Student: How does a nanobody grip a surface where leucines and aromatic rings lie among acidic side chains and the polar backbone of a strand? That is the problem at this site on coenzyme PQQ synthesis protein D (PqqD).

The target is: MALRFGADVSTAATDYGTVLLDQRTGQYWELNPTATLVIETLMAGGDEEAATTALMREYDVPQSQARNDVNTLVQDLRASGLAT

The starting nanobody is: EVQLVESGGGVVQPGGSLRLSCAASGFSIALYDLYWYRQAAGIERELIASILFDGTTNYVDSVKGRFTISRDNSENTMYLQMNSLRAEDTGLYYCARRDFLELPEDRDALYWGQGTLVTVSS

Tutor: It must cover greasy surface while leaving polar groups with partners. All structures and binding outcomes here are computed, not measured. Numbering runs sequentially along each chain, without an antibody scheme, and each trial is made from and compared with the best design so far, the reference.

Student: The first trial changes Leu31 to Tyr in the binder's CDR1. The leucine rests against target Thr34, Leu55, Tyr59 and Asp69, and its backbone hydrogen-bonds to Asn32 and Thr34. True or false: the variant is predicted to bind less tightly.

Tutor: True. It finds no convincing placement on the target. Perhaps the ring is too bulky for that niche.

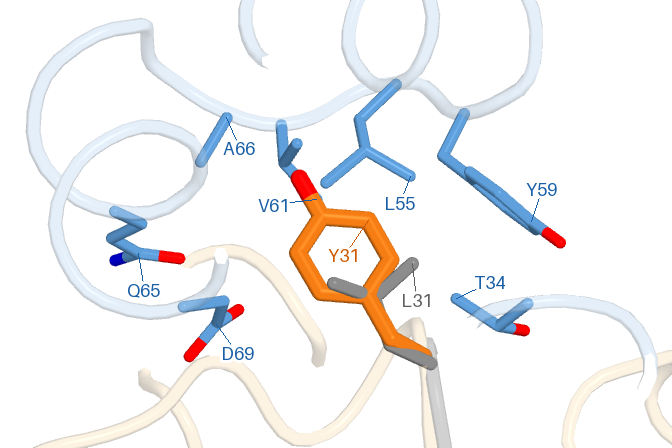
Leu31 to Tyr, with the old side chain gray, the new one orange, and target residues including Thr34, Leu55 and Tyr59 blue. Here and below, any dashes link polar atoms that lie close in one sampled model; only those that persist from model to model count as bonds in the text.

Student: In CDR1, Phe27 only grazes target Asp69, while Asp33 hydrogen-bonds to target Tyr16. Is the interaction likely to be reinforced by Phe27 to Arg together with Asp33 to Arg?

Tutor: No, it is predicted to be undermined. No reliable complex emerges, and neither substitution can be blamed alone.

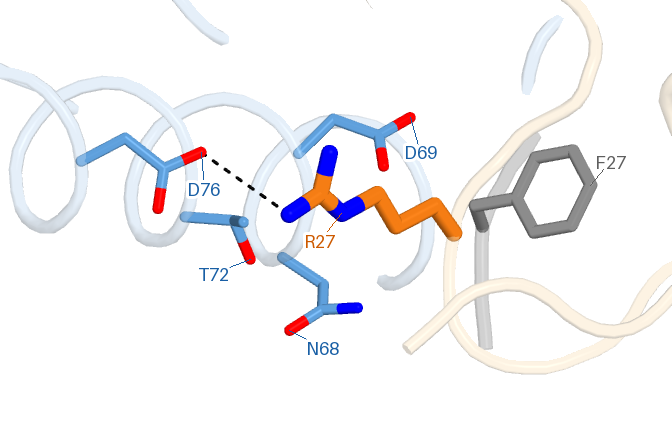
Phe27 to Arg, with target Asn68, Asp69, Thr72 and Asp76.

Student: Back in the niche by target Leu55 and Tyr59, categorise Leu31 to Glu: affinity-enhancing, affinity-reducing or affinity-neutral.

Tutor: Affinity-reducing, in the prediction. The binding geometry is uncertain, but burying a charge there is probably costly. Alongside the tyrosine result, this suggests a preference for a medium-sized nonpolar side chain.

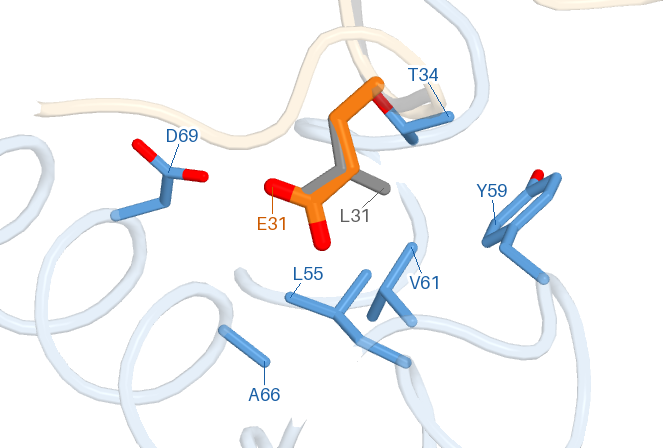
Leu31 to Glu, laid onto the reference's pose, with target Thr34, Leu55, Tyr59 and Asp69.

Student: Would Asp33 to Ile alone, replacing the partner of target Tyr16, leave the nanobody binding any differently?

Tutor: Yes, it is expected to bind more weakly, and has no dependable pose. Isoleucine's side chain cannot hydrogen-bond, which may be why. The start remains the reference.

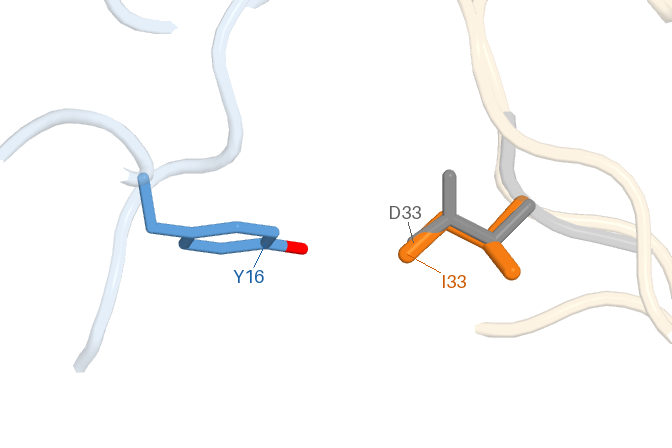
Asp33 to Ile, with target Tyr16.

Student: In CDR3, Leu103 lies against target Trp29. True or false: Leu103 to Arg loosens predicted binding.

Tutor: False; predicted binding is far tighter, and this becomes the reference. Arginine keeps the Trp29 contact, while binder Leu52 and Phe53 now meet target Tyr16. A cation may suit both the electron-rich indole ring and this acidic site.

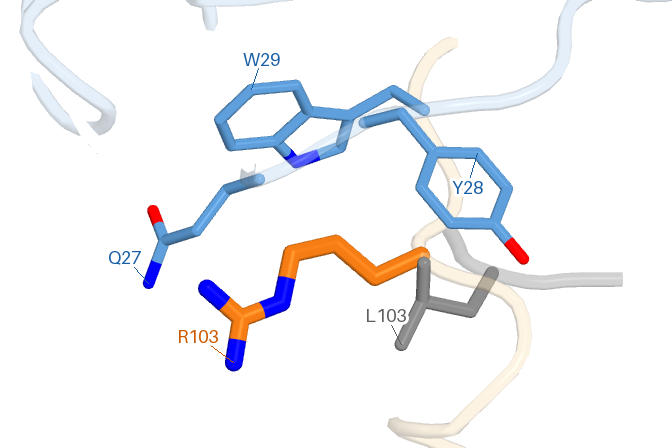
Leu103 to Arg, with target Gln27, Tyr28 and Trp29.

Student: Its neighbour Glu102 makes a backbone-to-backbone hydrogen bond with target Glu30. Is Glu102 to Tyr likely to reinforce the interaction?

Tutor: Yes, the prediction has it reinforced, so Tyr102 is carried forward. It keeps the backbone bond and lies against Glu30. Binder Arg98 gains a salt bridge to Glu30, and binder Asp33 a hydrogen bond to target Asn32. Replacing an acid beside an acid plausibly relieves repulsion.

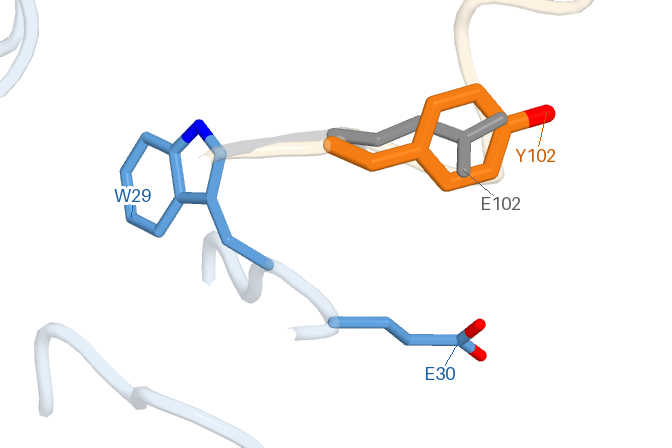
Glu102 to Tyr, with target Trp29 and Glu30.

Student: Phe53 in CDR2 touches target Tyr16, Pro33, Thr34 and Tyr59. How would you categorise Phe53 to Tyr?

Tutor: About affinity-neutral, as modelled, so the reference stands. The ring keeps the same neighbours, and the hydroxyl apparently adds little.

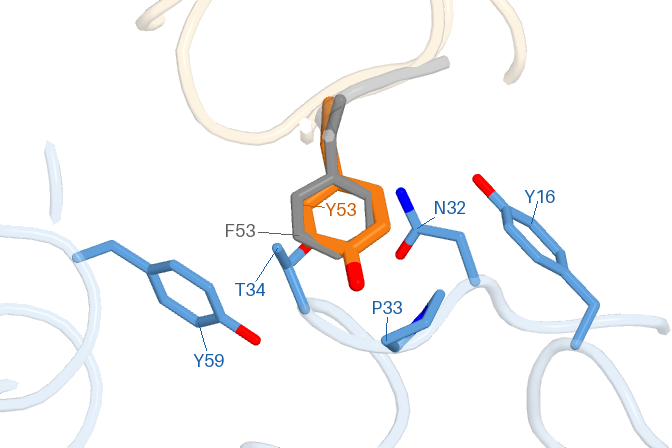
Phe53 to Tyr, with target Tyr16, Pro33, Thr34 and Tyr59.

Student: Binder Asp33 now touches target Tyr16 and hydrogen-bonds to both it and Asn32. Would Asp33 to Leu change binding?

Tutor: Yes, computed binding is far weaker. Leucine makes no lasting contact, and binder Arg98 loses its salt bridge. As with isoleucine, a hydrocarbon seems unable to replace a polar partner.

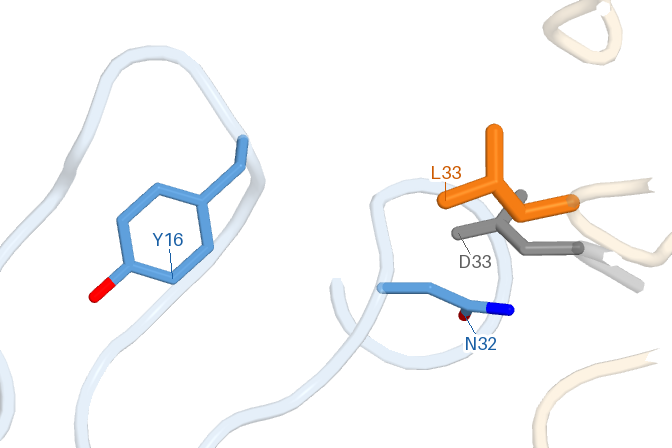
Asp33 to Leu, with target Tyr16 and Asn32.

Student: Leu101 in CDR3 nestles among target Trp29, Asp76, Leu77 and Leu82. True or false: the Leu101 to Thr variant is predicted to bind less tightly.

Tutor: True, far less tightly, with no trustworthy placement. Threonine is probably too short and polar for this largely greasy pocket.

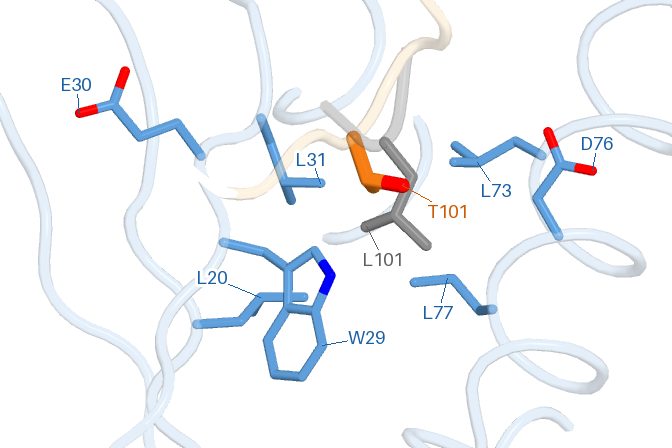
Leu101 to Thr, with target Trp29, Leu31, Leu73, Asp76 and Leu77.

Student: Binder Phe100 sits against target Ala35, Asp69 and Leu73. Is the interaction likely to be reinforced by Phe100 to Ile?

Tutor: No, it is predicted to be badly undermined. Isoleucine touches target Asn32 and Ala35 and bonds to the Asn32 backbone, but misses Asp69 and Leu73. Binder Tyr32 also loses hold of Asp69. The ring's reach seems to matter.

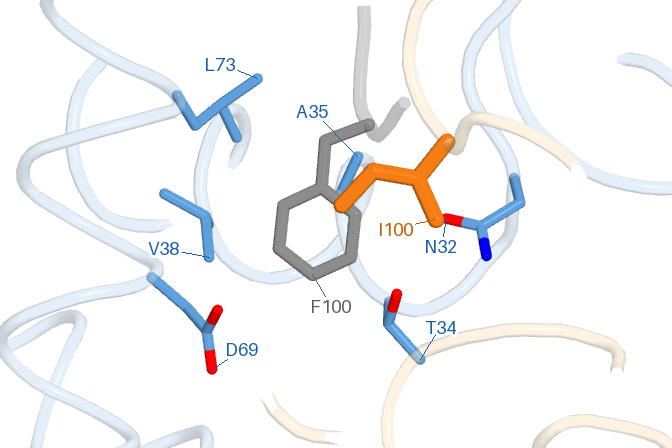
Phe100 to Ile, with target Asn32, Ala35, Asp69 and Leu73.

Student: Binder Tyr102 leans on target Glu30 and bonds to its backbone. Categorise Tyr102 to Lys.

Tutor: Strongly affinity-reducing, by prediction. The backbone bond survives, but the packing goes, and binder Asp33 and Leu52 lose contacts too. A flexible chain may support the interface less well than a ring.

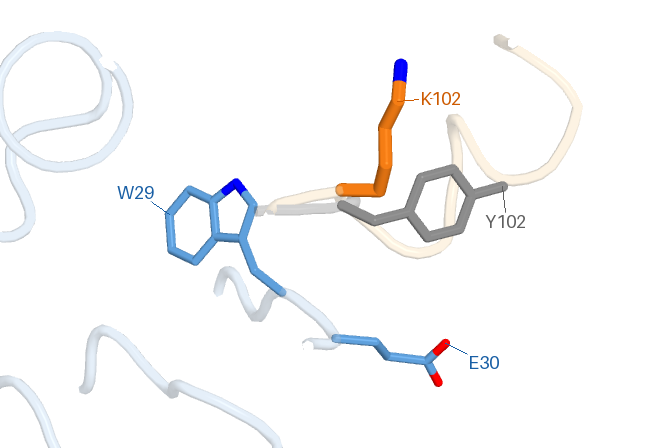
Tyr102 to Lys, with target Trp29 and Glu30.

Student: Would Tyr102 to Arg, at that same contact with target Glu30, bind any differently from the reference?

Tutor: Yes, far more weakly, as computed. Arginine keeps the backbone bond and forms a salt bridge with Glu30, but binder Arg98 loses its own. One bridge apparently just replaces another, at the cost of the ring's packing.

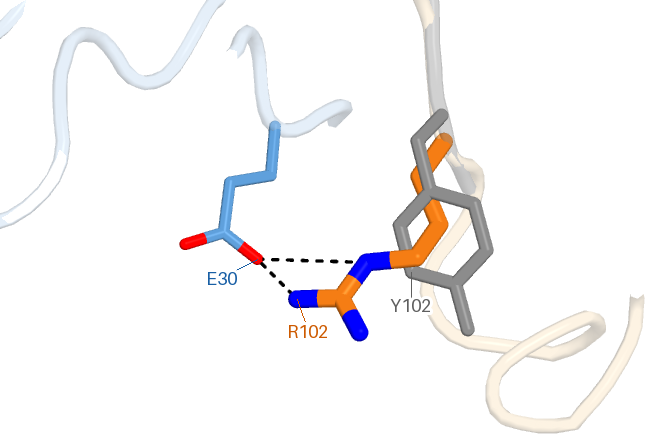
Tyr102 to Arg, with target Glu30.

Student: Pro104 in CDR3 contacts target Tyr28 and Glu30. True or false: Pro104 to Val weakens predicted binding.

Tutor: False; it is modelled as tighter and becomes the reference. Valine touches target Tyr28 and Trp29 and bonds to the Tyr28 backbone, probably through the amide hydrogen that proline lacks. Binder Ser28 and Phe100 gain hydrogen bonds to target Asp69 and Asn32 respectively, though binder Asp33 loses its bond to Asn32.

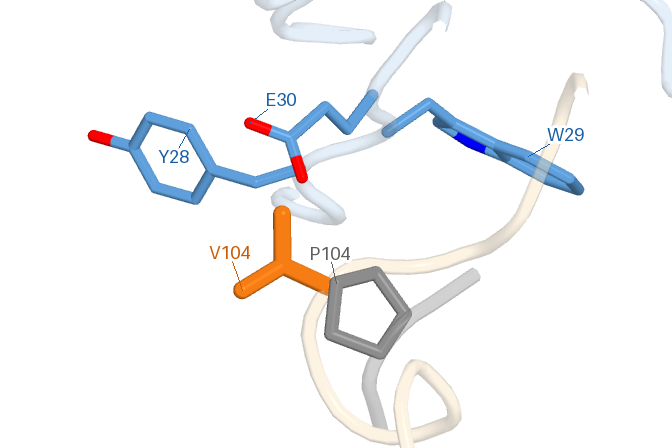
Pro104 to Val, with target Tyr28, Trp29 and Glu30.

Student: Tyr32 in CDR1 hydrogen-bonds to target Asp69. Is Tyr32 to Lys likely to reinforce the interaction?

Tutor: No, it is expected to undermine it greatly. Lysine does form a salt bridge with Asp69, so the contacts don't explain the loss.

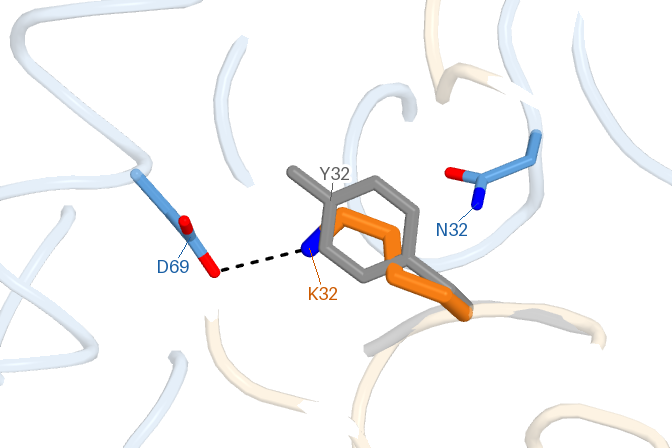
Tyr32 to Lys, with target Asn32 and Asp69.

Student: Binder Phe53 now touches target Pro33, Thr34 and Tyr59, and binder Val104 meets target Tyr28 and Trp29. Categorise Phe53 to Tyr combined with Val104 to Leu.

Tutor: Affinity-enhancing in the prediction, and both are kept. Tyr53 retains those neighbours, while Leu104 keeps the backbone bond and rests on target Tyr28 and Glu30. Tyr53 made little difference earlier, which hints at a better fit for leucine, but that substitution is never tried alone.

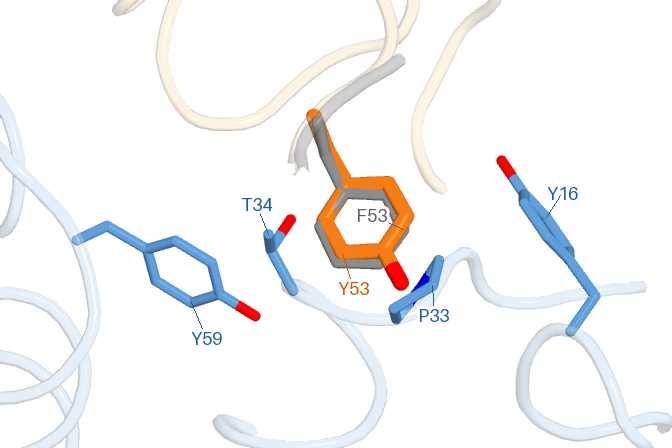
Phe53 to Tyr, with target Tyr16, Pro33, Thr34 and Tyr59.

Student: In this reference, Leu101 contacts target Trp29, Leu31, Leu73, Asp76 and Leu77. Would Leu101 to Thr alter binding here?

Tutor: Yes, predicted binding is much weaker, so leucine stays. Threonine reaches only target Leu31 and Leu73, which again suggests an underfilled pocket.

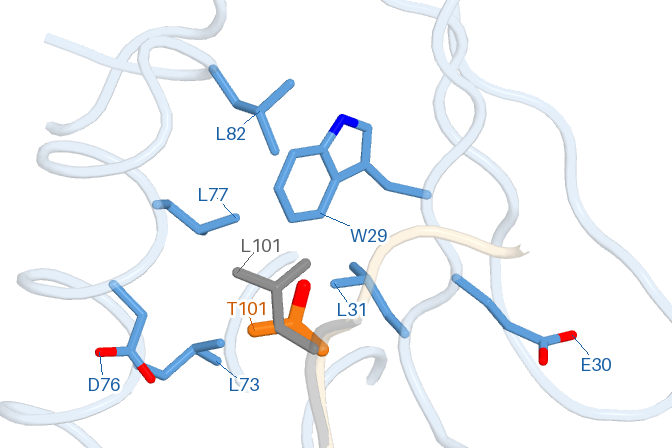
Leu101 to Thr, with target Trp29, Leu31, Leu73, Leu77 and Leu82.

Student: Which design ranks highest overall?

Tutor: The one with Tyr53, Tyr102, Arg103 and Leu104, predicted to bind far better than the start through a confidently modelled interface.

Its sequence is: EVQLVESGGGVVQPGGSLRLSCAASGFSIALYDLYWYRQAAGIERELIASILYDGTTNYVDSVKGRFTISRDNSENTMYLQMNSLRAEDTGLYYCARRDFLYRLEDRDALYWGQGTLVTVSS

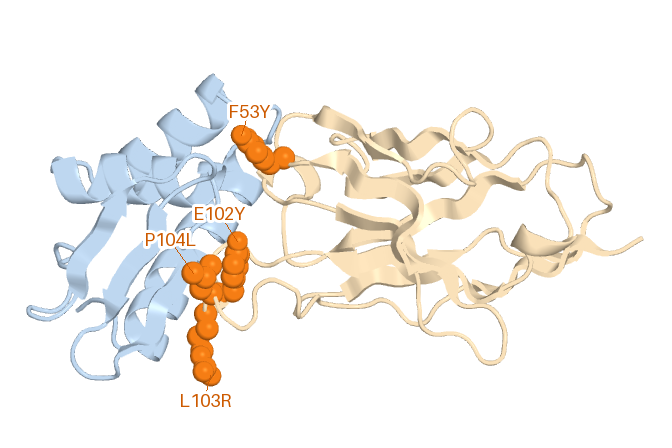
The final complex, target pale blue and binder pale orange, with side chains that differ from the start as orange spheres.

Student: So what does this target want from a binder?

Tutor: The predictions favor a CDR3 that pairs its backbone with target Tyr28, Glu30 and Asn32. Along it they favor a large ring at 100, a pocket-filling leucine at 101, tyrosine at 102, arginine at 103 against target Trp29, and a nonpolar residue with a free backbone NH at 104. Elsewhere on the binder they favor leucine at 31, hydrogen-bonding Tyr32 and Asp33, and either phenylalanine or tyrosine at 53.

They disfavor a bulky ring or an acid at 31, hydrocarbons at 33, smaller side chains at 100 and 101, and proline at 104. They also argue against trading the tyrosines at 32 and 102 for positive charges, even where a salt bridge forms.